# Design review: an antibody Fv against bacterial chorismate mutase

Target, bacterial chorismate mutase (residues unprefixed): MPTDDDTERARSLLAGMRASIDNIDAAIVYMLTERFRCTETVSRLKAEHDLPSADLVREAEQADRLRGLADEAGFSPDFAEAYLRFVIDHVMRHHDAIAAGETGVDLVRRSEHHHPNAI

Starting Fv (heavy chain H:, light chain L:, each numbered sequentially): VH: QVQLVESGPALVKPTQTLTLTCSFSGFSLNTKDVILSWIRQPPGKALEWLALILSKGSKYYSSSLKTRLTISKDTSKSQVVLTMTNMDPVDTATYYCARITKDKEKGAFGIDLWGRGTLVTVSS VL: QPVLTQPPSASGTPGQRVTISCSGSSSYIGSSTISWYQQVPGTAPKLLIYGDKYRASGVPDRFSGSKSATSASLAISGLQSEDEADYYCAAIGSPFYDPVVFGGGTKLTVL

Backbone model:
């Protein structure tokens, strides 16, 4: 049976795990932000240089790489791929809403310090 | 010569599994910019993409049909095989094997080679 | 998944210019490349245009393709009786959604 000391140690462990989750969530938000900035820059470069909008083989290689990373980490490859699909799908819906005049705000605030040469 | 030839049954009963084979010649799937795909067309209706397989073996399926489809390849036999489970009369269609290739200069993909198609009728 | 919309039919007389549209969401059209296919009844489709605007080998220069923010267009100038066929657009894009999607097709009648 747990004692009061056992319960207090459990509460301390839970607090530590919660703090770790909060830090991880923050990191996820920053990584997503930078990912969106990179994909926006790639889109602008493709349009500027008259490059094709899509490359099915290279995008399939990206999906395979993501699945491989998930497998190495002990995470579901199917879930990892679904995550990426959700991210891409949500960005496309946001861009469609902007094009239709339904919102006036980009998903990511633009920064002049973030102009990577992706080509 | 470069060609794709579909083979399989012309008549399938409801609930049965359809197996179609695409035999290709005159090109290799070892080139990463070459993809084989299955596309169907019910009589009098639009083209519908089903599945594709890349040279490295990655497989992709129509989101509406993915639980019923399996695609595989055997490069030693120059064949790609499609299996579709739980056939229904609405699946009656001409089934095409098709090649998707990338223009190396332009960087763009197109479905540049089609088989003649094979009609599969699903009827009791 | 994104839907490509084509008019079900189009018509013209010999010598005229006809356009066939293919509409979709702005982001889907922008993240895909559009190709066009001609299908004479009873035959397999034939590639006309790929990469939004490039003619396939052997396709006459009276066929042309273009793409805007929300749509793609196939134009046929100098219409001929043998152009009577079904025309399909297709988007070829990312494997993170259906990598190949066809429009509903347009039946072109030459009057």
């Amino acid at each position: 049976m747990p004692t009061d000391d056992d319960t207090e140690r459990a509460r301390s462990l839970l607090a530590g795990m919660r703090a770790s989750i909060d830090n991880i969530d923050a990191a996820i938000v920053y990584m997503l932000t930078e990912r969106f900035r990179c994909t926006e820059t790639v889109s602008r470069l493709k349009a500027e240089h008259d490059l094709p909008s899509a490359d099915l083989v290279r995008e399939a290689e990206q999906a395979d790489r993501l699945r491989g990373l998930a497998d190495e980490a002990g995470f579901s490859p199917d879930f990892a791929e679904a995550y990426l699909r959700f991210v891409i799908d949500h960005v496309m819906r946001h861009h469609d809403a902007i094009a239709a005049g339904e919102t006036g705000v980009d998903l990511v605030r633009r920064s002049e310090h973030h102009h990577p040469n992706a080509i | 010569q470069v060609q794709l030839v579909e083979s399989g049954p012309a008549l399938v009963k409801p609930t049965q599994t359809l197996t179609l084979t695409c035999s290709f010649s005159g090109f290799s799937l070892n080139t990463k910019d070459v993809i084989l795909s299955w596309i169907r067309q019910p009589p009098g209706k639009a083209l519908e993409w089903l599945a594709l397989i890349l040279s490295k073996g990655s497989k992709y399926y129509s989101s509406s049909l993915k639980t019923r489809l399996t695609i595989s390849k055997d490069t030693s036999k120059s064949q790609v095989v499609l299996t579709m489970t739980n056939m229904d009369p609405v699946d009656t269609a001409t089934y095409y094997c098709a090649r998707i290739t990338k223009d190396k200069e332009k960087g763009a993909f197109g479905i540049d080679l089609w088989g003649r198609g094979t009609l599969v009728t699903v009827s009791s | 998944q994104p839907v490509l919309t084509q008019p079900p039919s189009a018509s013209g007389t010999p010598g005229q210019r006809v356009t066939i549209s293919c509409s979709g969401s702005s982001s889907y059209i922008g993240s895909s490349t559009i190709s066009w296919y001609q299908q004479v009844p009873g035959t397999a489709p034939k590639l006309l245009i790929y990469g939004d605007k490039y003619r396939a080998s052997g396709v006459p220069d009276r066929f042309s393709g273009s793409k805007s923010a929300t749509s793609a267009s196939l134009a046929i100038s100098g219409l001929q009786s043998e152009d009577e066929a079904d025309y399909y657009c297709a988007a070829i894009g990312s494997p993170f959604y259906d990598p190949v999607v066809f429009g509903g097709g347009t039946k072109l009648t030459v009057l």

All structures and binding effects here are computed predictions, not experimental findings.

## The CDR-L1 and heavy-chain contacts

Trial 1. After H:K32R and L:S31H, the binder is predicted to gain affinity over the starting design. H:Lys32 only grazes Val57 and Glu61, whereas arginine rests on Val57 and forms a salt bridge with Glu61. In CDR-L1, the larger L:His31 lies against Met92 and His95, where serine makes little contact, although L:Ser25 and L:Ser27 lose contacts nearby. Longer reach may help at either site. Both mutations carry forward into the reference, the best design so far, on which each new trial is built.

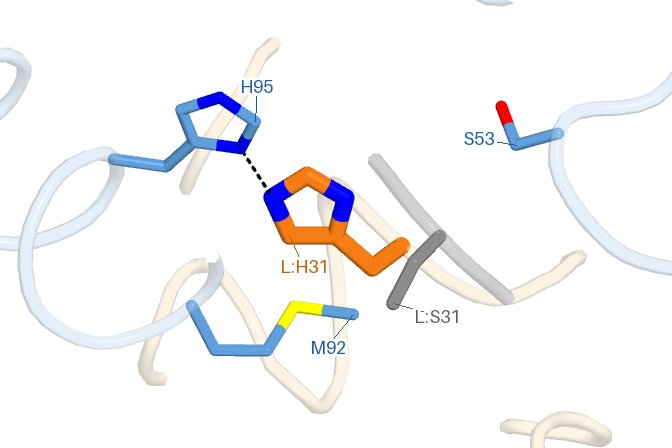
L:S31H beside Ser53, Met92 and His95, with the old side chain gray, the new one orange and target residues blue. Only one of the repeated predictions is pictured each time, with dashes for its possible hydrogen bonds; the description keeps to bonds found in a majority of the models.

Trial 2. The binding outlook for H:F109K with L:Y54K is predicted to be strongly negative. H:Phe109 covers Asp55 and Val57, while L:Tyr54 only brushes Asp50. The variant cannot be placed reliably on the target, so its contacts are unknown. Losing the aromatic cover over Val57 is a plausible cause.

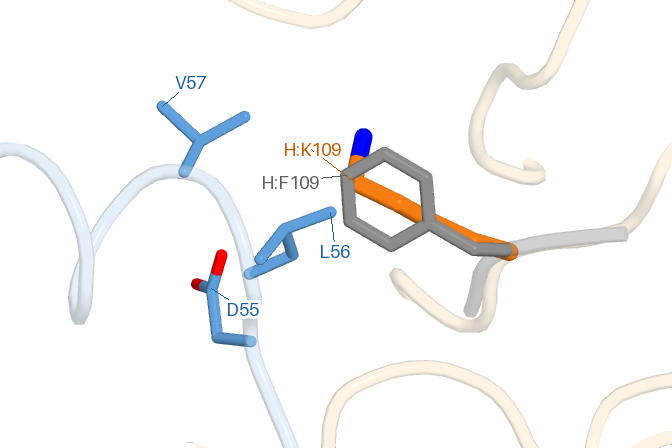
H:F109K beside Asp55, Leu56 and Val57.

Trial 3. Given H:R32W, H:A108D, L:S32L and L:K53H, the variant is expected to fall far short of the reference in binding. H:Arg32 and L:Lys53 pair with Glu61 and Asp50 respectively, while H:Ala108 and L:Ser32 skim the Pro52–Ala54 loop. No dependable structure emerges, but removing positive charges and adding an acid probably suits this acidic surface poorly.

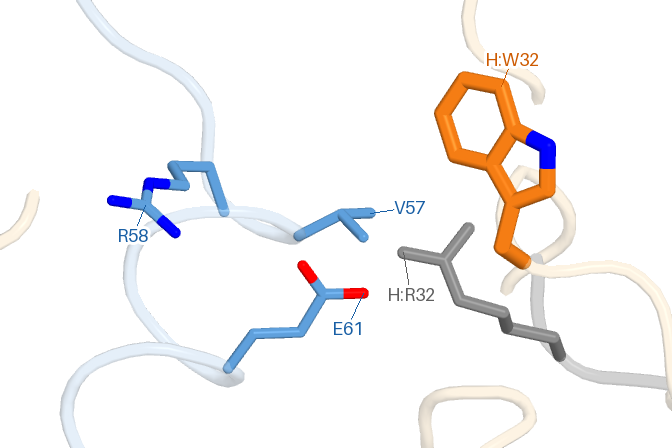
H:R32W beside Val57, Arg58 and Glu61.

## The Pro52 loop and the Arg85–Asp96 helical face

Trial 4. Once L:T33D and L:F96L are introduced, the Fv is predicted to become a tighter binder. L:Thr33 leans on Pro52, whereas aspartate hydrogen-bonds to the backbone of Ser53 and Ala54. L:Phe96 spreads across Ala63, Glu81, Leu84, Arg85 and Ile88. Leucine instead sits against Arg85, Ile88, Asp89 and Met92, with a backbone hydrogen bond to Arg85. The loop bonds or a better fit along the helix could explain the gain, and both mutations join the reference.

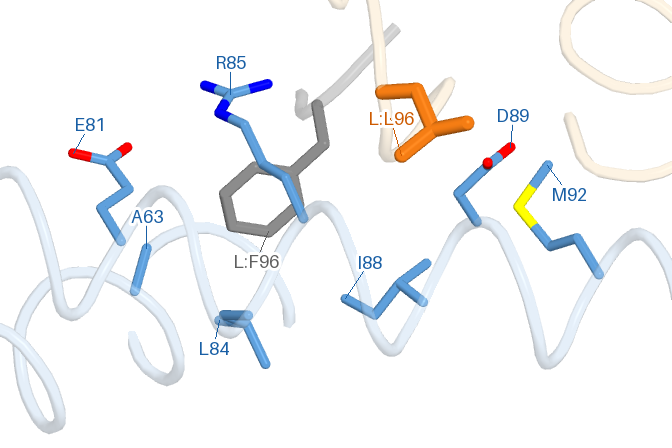
L:F96L among Ala63, Glu81, Leu84, Arg85, Ile88, Asp89 and Met92.

Trial 5. For this binder, L:S27K, L:G30R, L:D33L and L:Y97F together help predicted binding. L:Lys27 reaches Asp89 for a salt bridge, where serine only grazes Met92. L:Arg30 keeps glycine's backbone bond to Ser53 and adds a bridge to Asp96. L:Leu33 trades aspartate's hydrogen bonds for packing against Pro52 and Ala54, and L:Phe97 settles on Arg85 and Met92, where tyrosine has no lasting contact.

Nearby, L:His31 gains a hydrogen bond to the Met92 backbone. Charge pairing and nonpolar packing may both contribute, and all four mutations enter the reference.

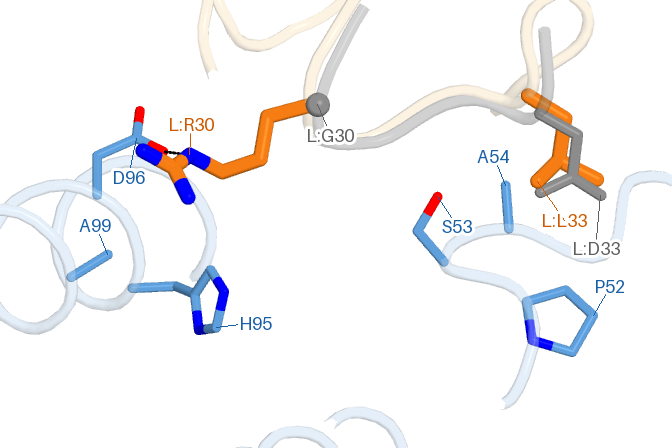
L:D33L and L:G30R with Pro52, Ser53, Ala54, His95, Asp96 and Ala99.

Trial 6. After L:H31N and L:F97Y, the binder is expected to lose affinity relative to the reference. Asparagine still touches Met92 but lacks histidine's His95 contact and its hydrogen bonds to Asp96 and the Met92 backbone. Tyrosine keeps Arg85, leaves Met92 and bonds to Asp89, which loses its bridge to L:Lys27. The new bond apparently cannot repay these losses.

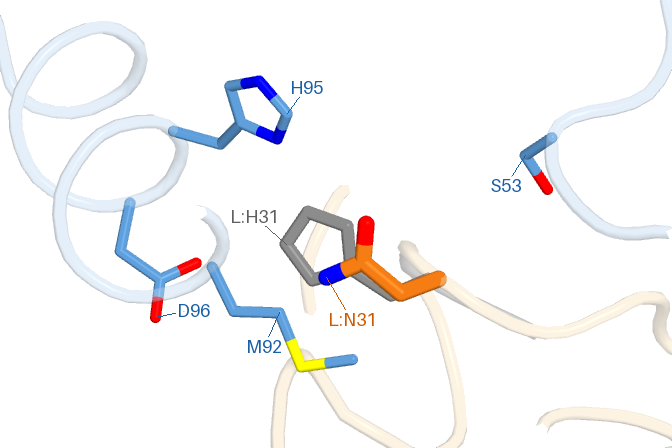
L:H31N beside Ser53, Met92, His95 and Asp96.

Trial 7. For H:F109P with L:F97E, the computed binding outlook is negative. Proline holds neither of H:Phe109's partners, Asp55 and Val57. Glutamate gives up L:Phe97's Met92 contact and scarcely reaches Arg85, forming no salt bridge despite the opposite charge. Lost aromatic packing is the likely cost.

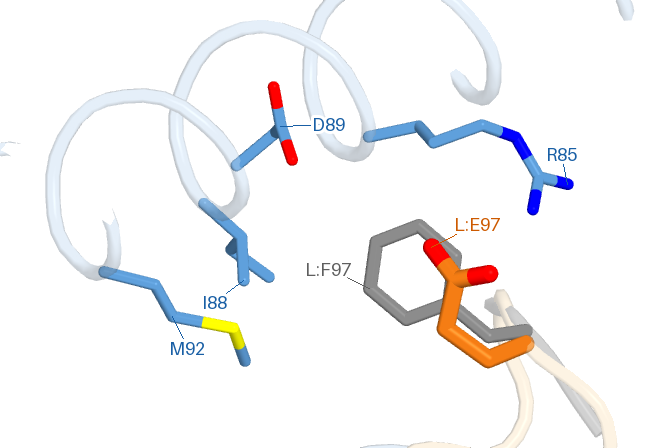
L:F97E beside Arg85, Ile88, Asp89 and Met92.

## The Leu56–Ala60 patch and its neighbors

Trial 8. Given L:H31N and L:P95T, the variant is expected to bind far less well than the reference. Asparagine again retains only the Met92 packing. L:Pro95 fits against Leu56, Glu59 and Ala60, while threonine merely brushes Glu59. The L:Arg30 bridge to Asp96 and the L:Leu96 backbone bond to Arg85 also disappear, suggesting that both light-chain loops are disturbed.

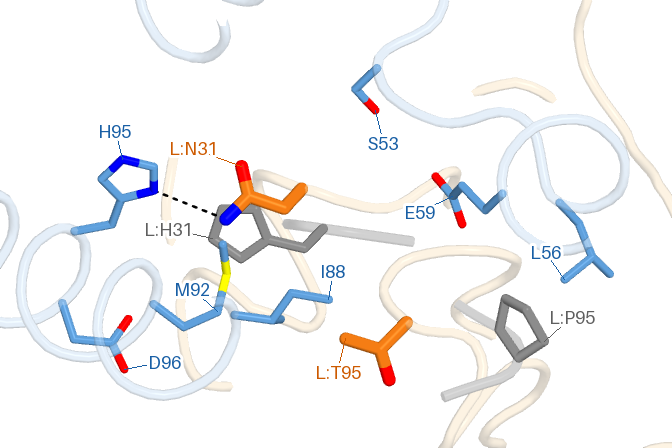
L:H31N and L:P95T with Ser53, Leu56, Glu59, Ile88, Met92, His95 and Asp96.

Trial 9. Once L:S94F and L:L96I are introduced, modelled binding is about the same, neither clearly tighter nor weaker. L:Ser94 hardly meets Glu59, whereas phenylalanine contacts Ala54, Glu59, Ile88 and Met92. Isoleucine preserves leucine's interactions with Glu81 and Arg85 but misses Leu84, and L:Pro99 leaves Leu56. The contacts do not clearly explain why the added packing brings no gain. The reference is unchanged.

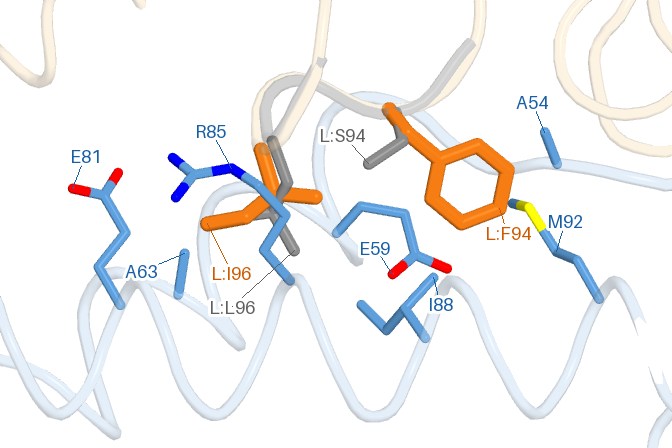
L:L96I and L:S94F with Ala54, Glu59, Ala63, Glu81, Arg85, Ile88 and Met92.

Trial 10. For this binder, H:I35P with L:L33M is predicted to hinder binding. H:Ile35 touches Leu56 and Val57, but proline keeps only Val57. Methionine retains L:Leu33's contacts with Pro52 and Ala54 and adds Ser53. Leu56 also loses L:Pro99 while gaining H:Phe109, so poorer packing around it, or backbone strain from the new proline, may be responsible.

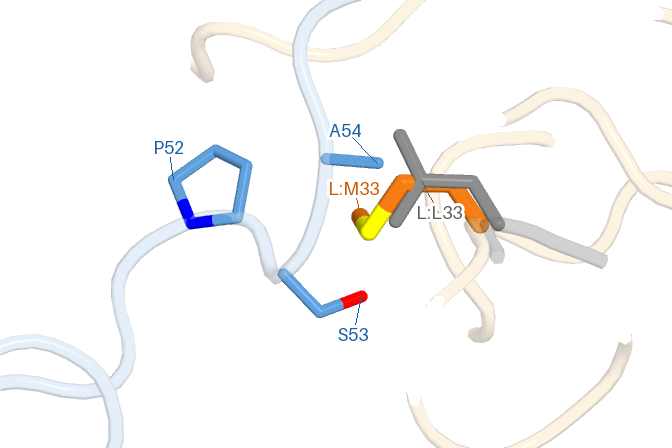
L:L33M beside Pro52, Ser53 and Ala54.

Trial 11. After H:G107S and L:P95R, computed affinity falls below that of the reference. Serine sits against Pro52, which glycine barely reaches. Arginine keeps Glu59 and finds Ile88 but abandons proline's contacts with Leu56 and Ala60, while L:Phe97 leaves Arg85. A long, flexible side chain seems a poor substitute for the compact ring.

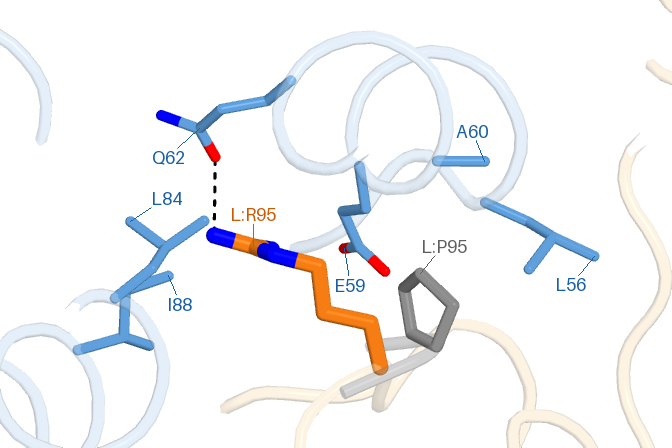
L:P95R among Leu56, Glu59, Ala60, Gln62, Leu84 and Ile88.

Trial 12. The predicted binding outlook for H:R32K, H:Y60S, L:H31S and L:P95I is strongly negative. Lysine preserves arginine's contacts with Val57 and Glu61, making it the least likely cause. H:Ser60 loses tyrosine's contact with Ala60, and L:Ser31 keeps only histidine's Met92 packing. L:Ile95 gains a backbone bond to Glu59 but misses Leu56. The L:Arg30 bridge to Asp96 breaks too, so several losses probably add up.

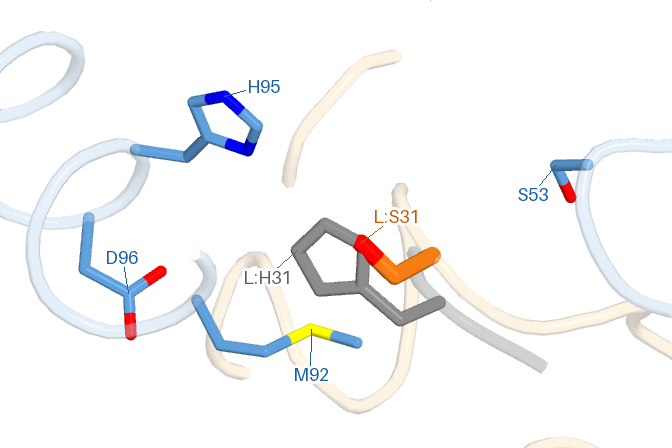
L:H31S beside Ser53, Met92, His95 and Asp96.

Trial 13. Given L:L33D and L:P95S, the variant is expected to fall short of the reference in binding. Aspartate exchanges leucine's packing on Pro52 and Ala54 for a bond to the Ser53 backbone. Serine touches Ala60 and makes a backbone bond to Glu59 but loses Leu56, and L:Lys27 parts from Asp89. Since L:Asp33 belongs to the favorable pair in trial 4, suspicion leans toward the lost proline, though the surroundings now differ.

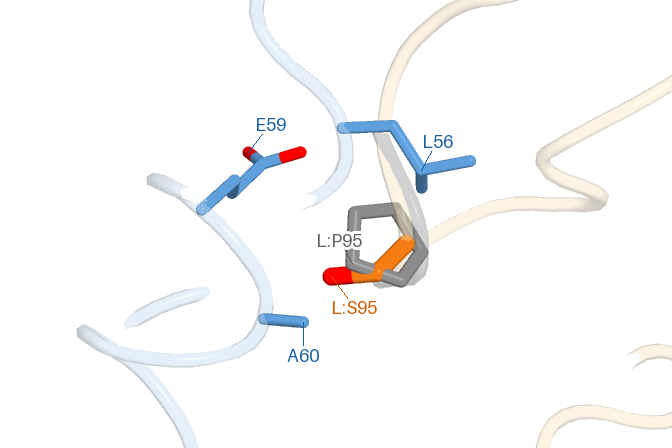
L:P95S beside Leu56, Glu59 and Ala60.

## The helical sites around Asp96 and Glu81

Trial 14. Once L:R30G and L:H31S are introduced, the Fv is predicted to become a weaker binder. Both restore starting residues, which only skim the target. Arginine's bonds to Ser53 and Asp96 vanish, along with histidine's hold on Met92, His95 and Asp96. New contacts elsewhere, including a backbone bond from L:Ser26 to Asp96, apparently do not compensate.

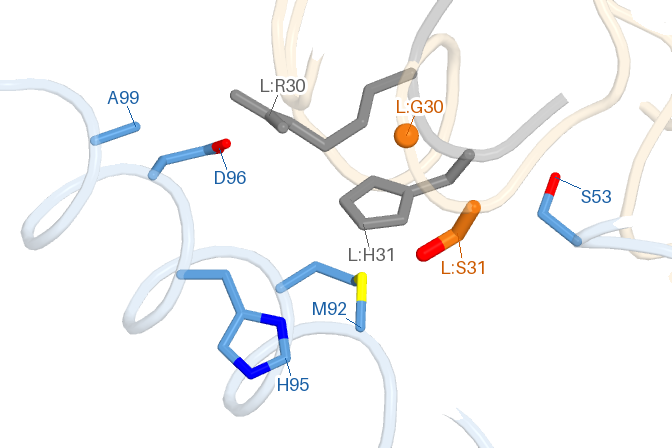
L:H31S and L:R30G with Ser53, Met92, His95, Asp96 and Ala99.

Trial 15. For this binder, L:H31L with L:L96D greatly hinders predicted binding. Leucine cannot supply histidine's side-chain hydrogen bonds to Asp96 and the Met92 backbone. Aspartate puts a charge where L:Leu96 nestles against Glu81, Leu84 and Arg85. Lost bonds and repulsion from Glu81 are plausible causes, but there is no trustworthy structure to check them against.

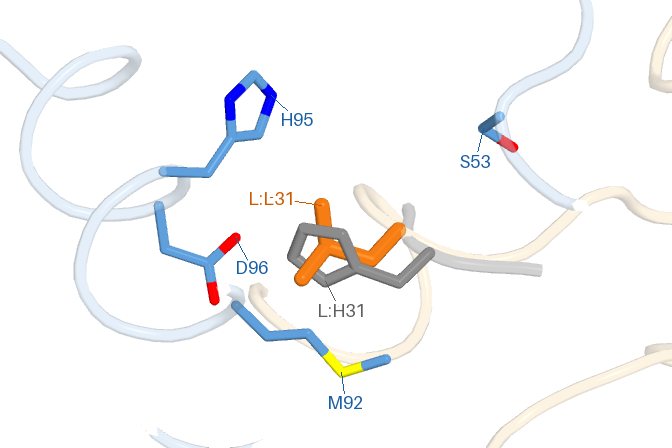
L:H31L laid onto the reference's pose, beside Ser53, Met92, His95 and Asp96.

Trial 16. After L:R30G and L:L96E, the binder is expected to show a large loss in affinity. Glycine cannot replace arginine's bridge to Asp96, and another acid takes leucine's place near Glu81 and Leu84. The binding geometry is again uncertain, which is consistent with this site tolerating negative charge poorly.

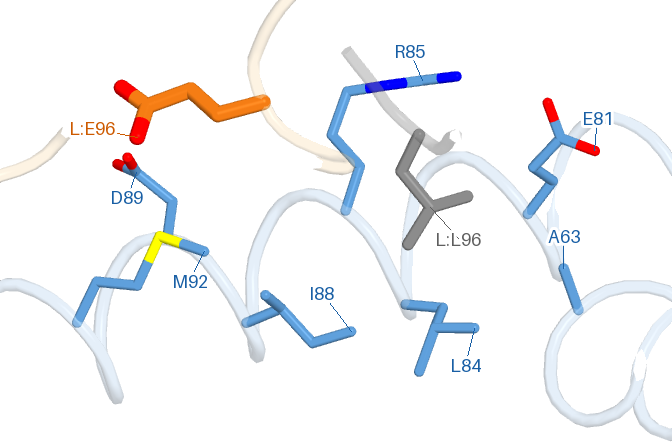
L:L96E laid onto the reference's pose, among Ala63, Glu81, Leu84, Arg85, Ile88, Asp89 and Met92.

## The whole interface

The best design is that of trial 5, carrying H:K32R, L:S27K, L:G30R, L:S31H, L:T33L, L:F96L and L:Y97F. It is predicted to bind far better than the starting Fv, with moderate confidence in the modelled interface.

Final Fv: VH: QVQLVESGPALVKPTQTLTLTCSFSGFSLNTRDVILSWIRQPPGKALEWLALILSKGSKYYSSSLKTRLTISKDTSKSQVVLTMTNMDPVDTATYYCARITKDKEKGAFGIDLWGRGTLVTVSS VL: QPVLTQPPSASGTPGQRVTISCSGSSKYIRHSLISWYQQVPGTAPKLLIYGDKYRASGVPDRFSGSKSATSASLAISGLQSEDEADYYCAAIGSPLFDPVVFGGGTKLTVL

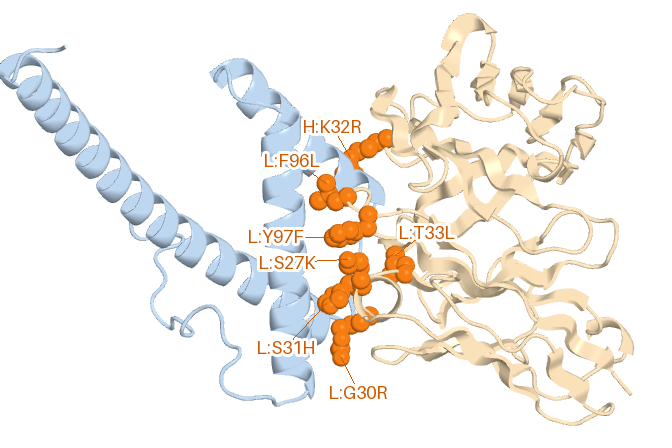
The final complex, with the target pale blue, the binder pale orange and side chains that differ from the start as orange spheres.

Every trial combines mutations, so preferences at single positions are inferences. The predictions favor positive side chains facing the target's acids: L:Lys27 at Asp89, L:Arg30 at Asp96, L:Lys53 at Asp50, H:Arg32 at Glu61 and the untested H:Lys102 at Asp55. They also favor L:His31, whose ring combines packing and hydrogen bonding at Met92, His95 and Asp96.

Between these polar contacts, the predictions favor nonpolar packing: H:Ile35 and H:Phe109 around Leu56 and Val57, compact L:Pro95 on Leu56, Glu59 and Ala60, L:Leu33 on the Pro52 loop, and L:Phe97 on Arg85 and Met92. Position L:96 appears best served by leucine, or perhaps isoleucine.

The changes to avoid are an acid at L:96, replacement of L:His31 or L:Pro95, and loss of the ring at H:Phe109. Every variant tried with one of these is predicted to bind more weakly than its reference.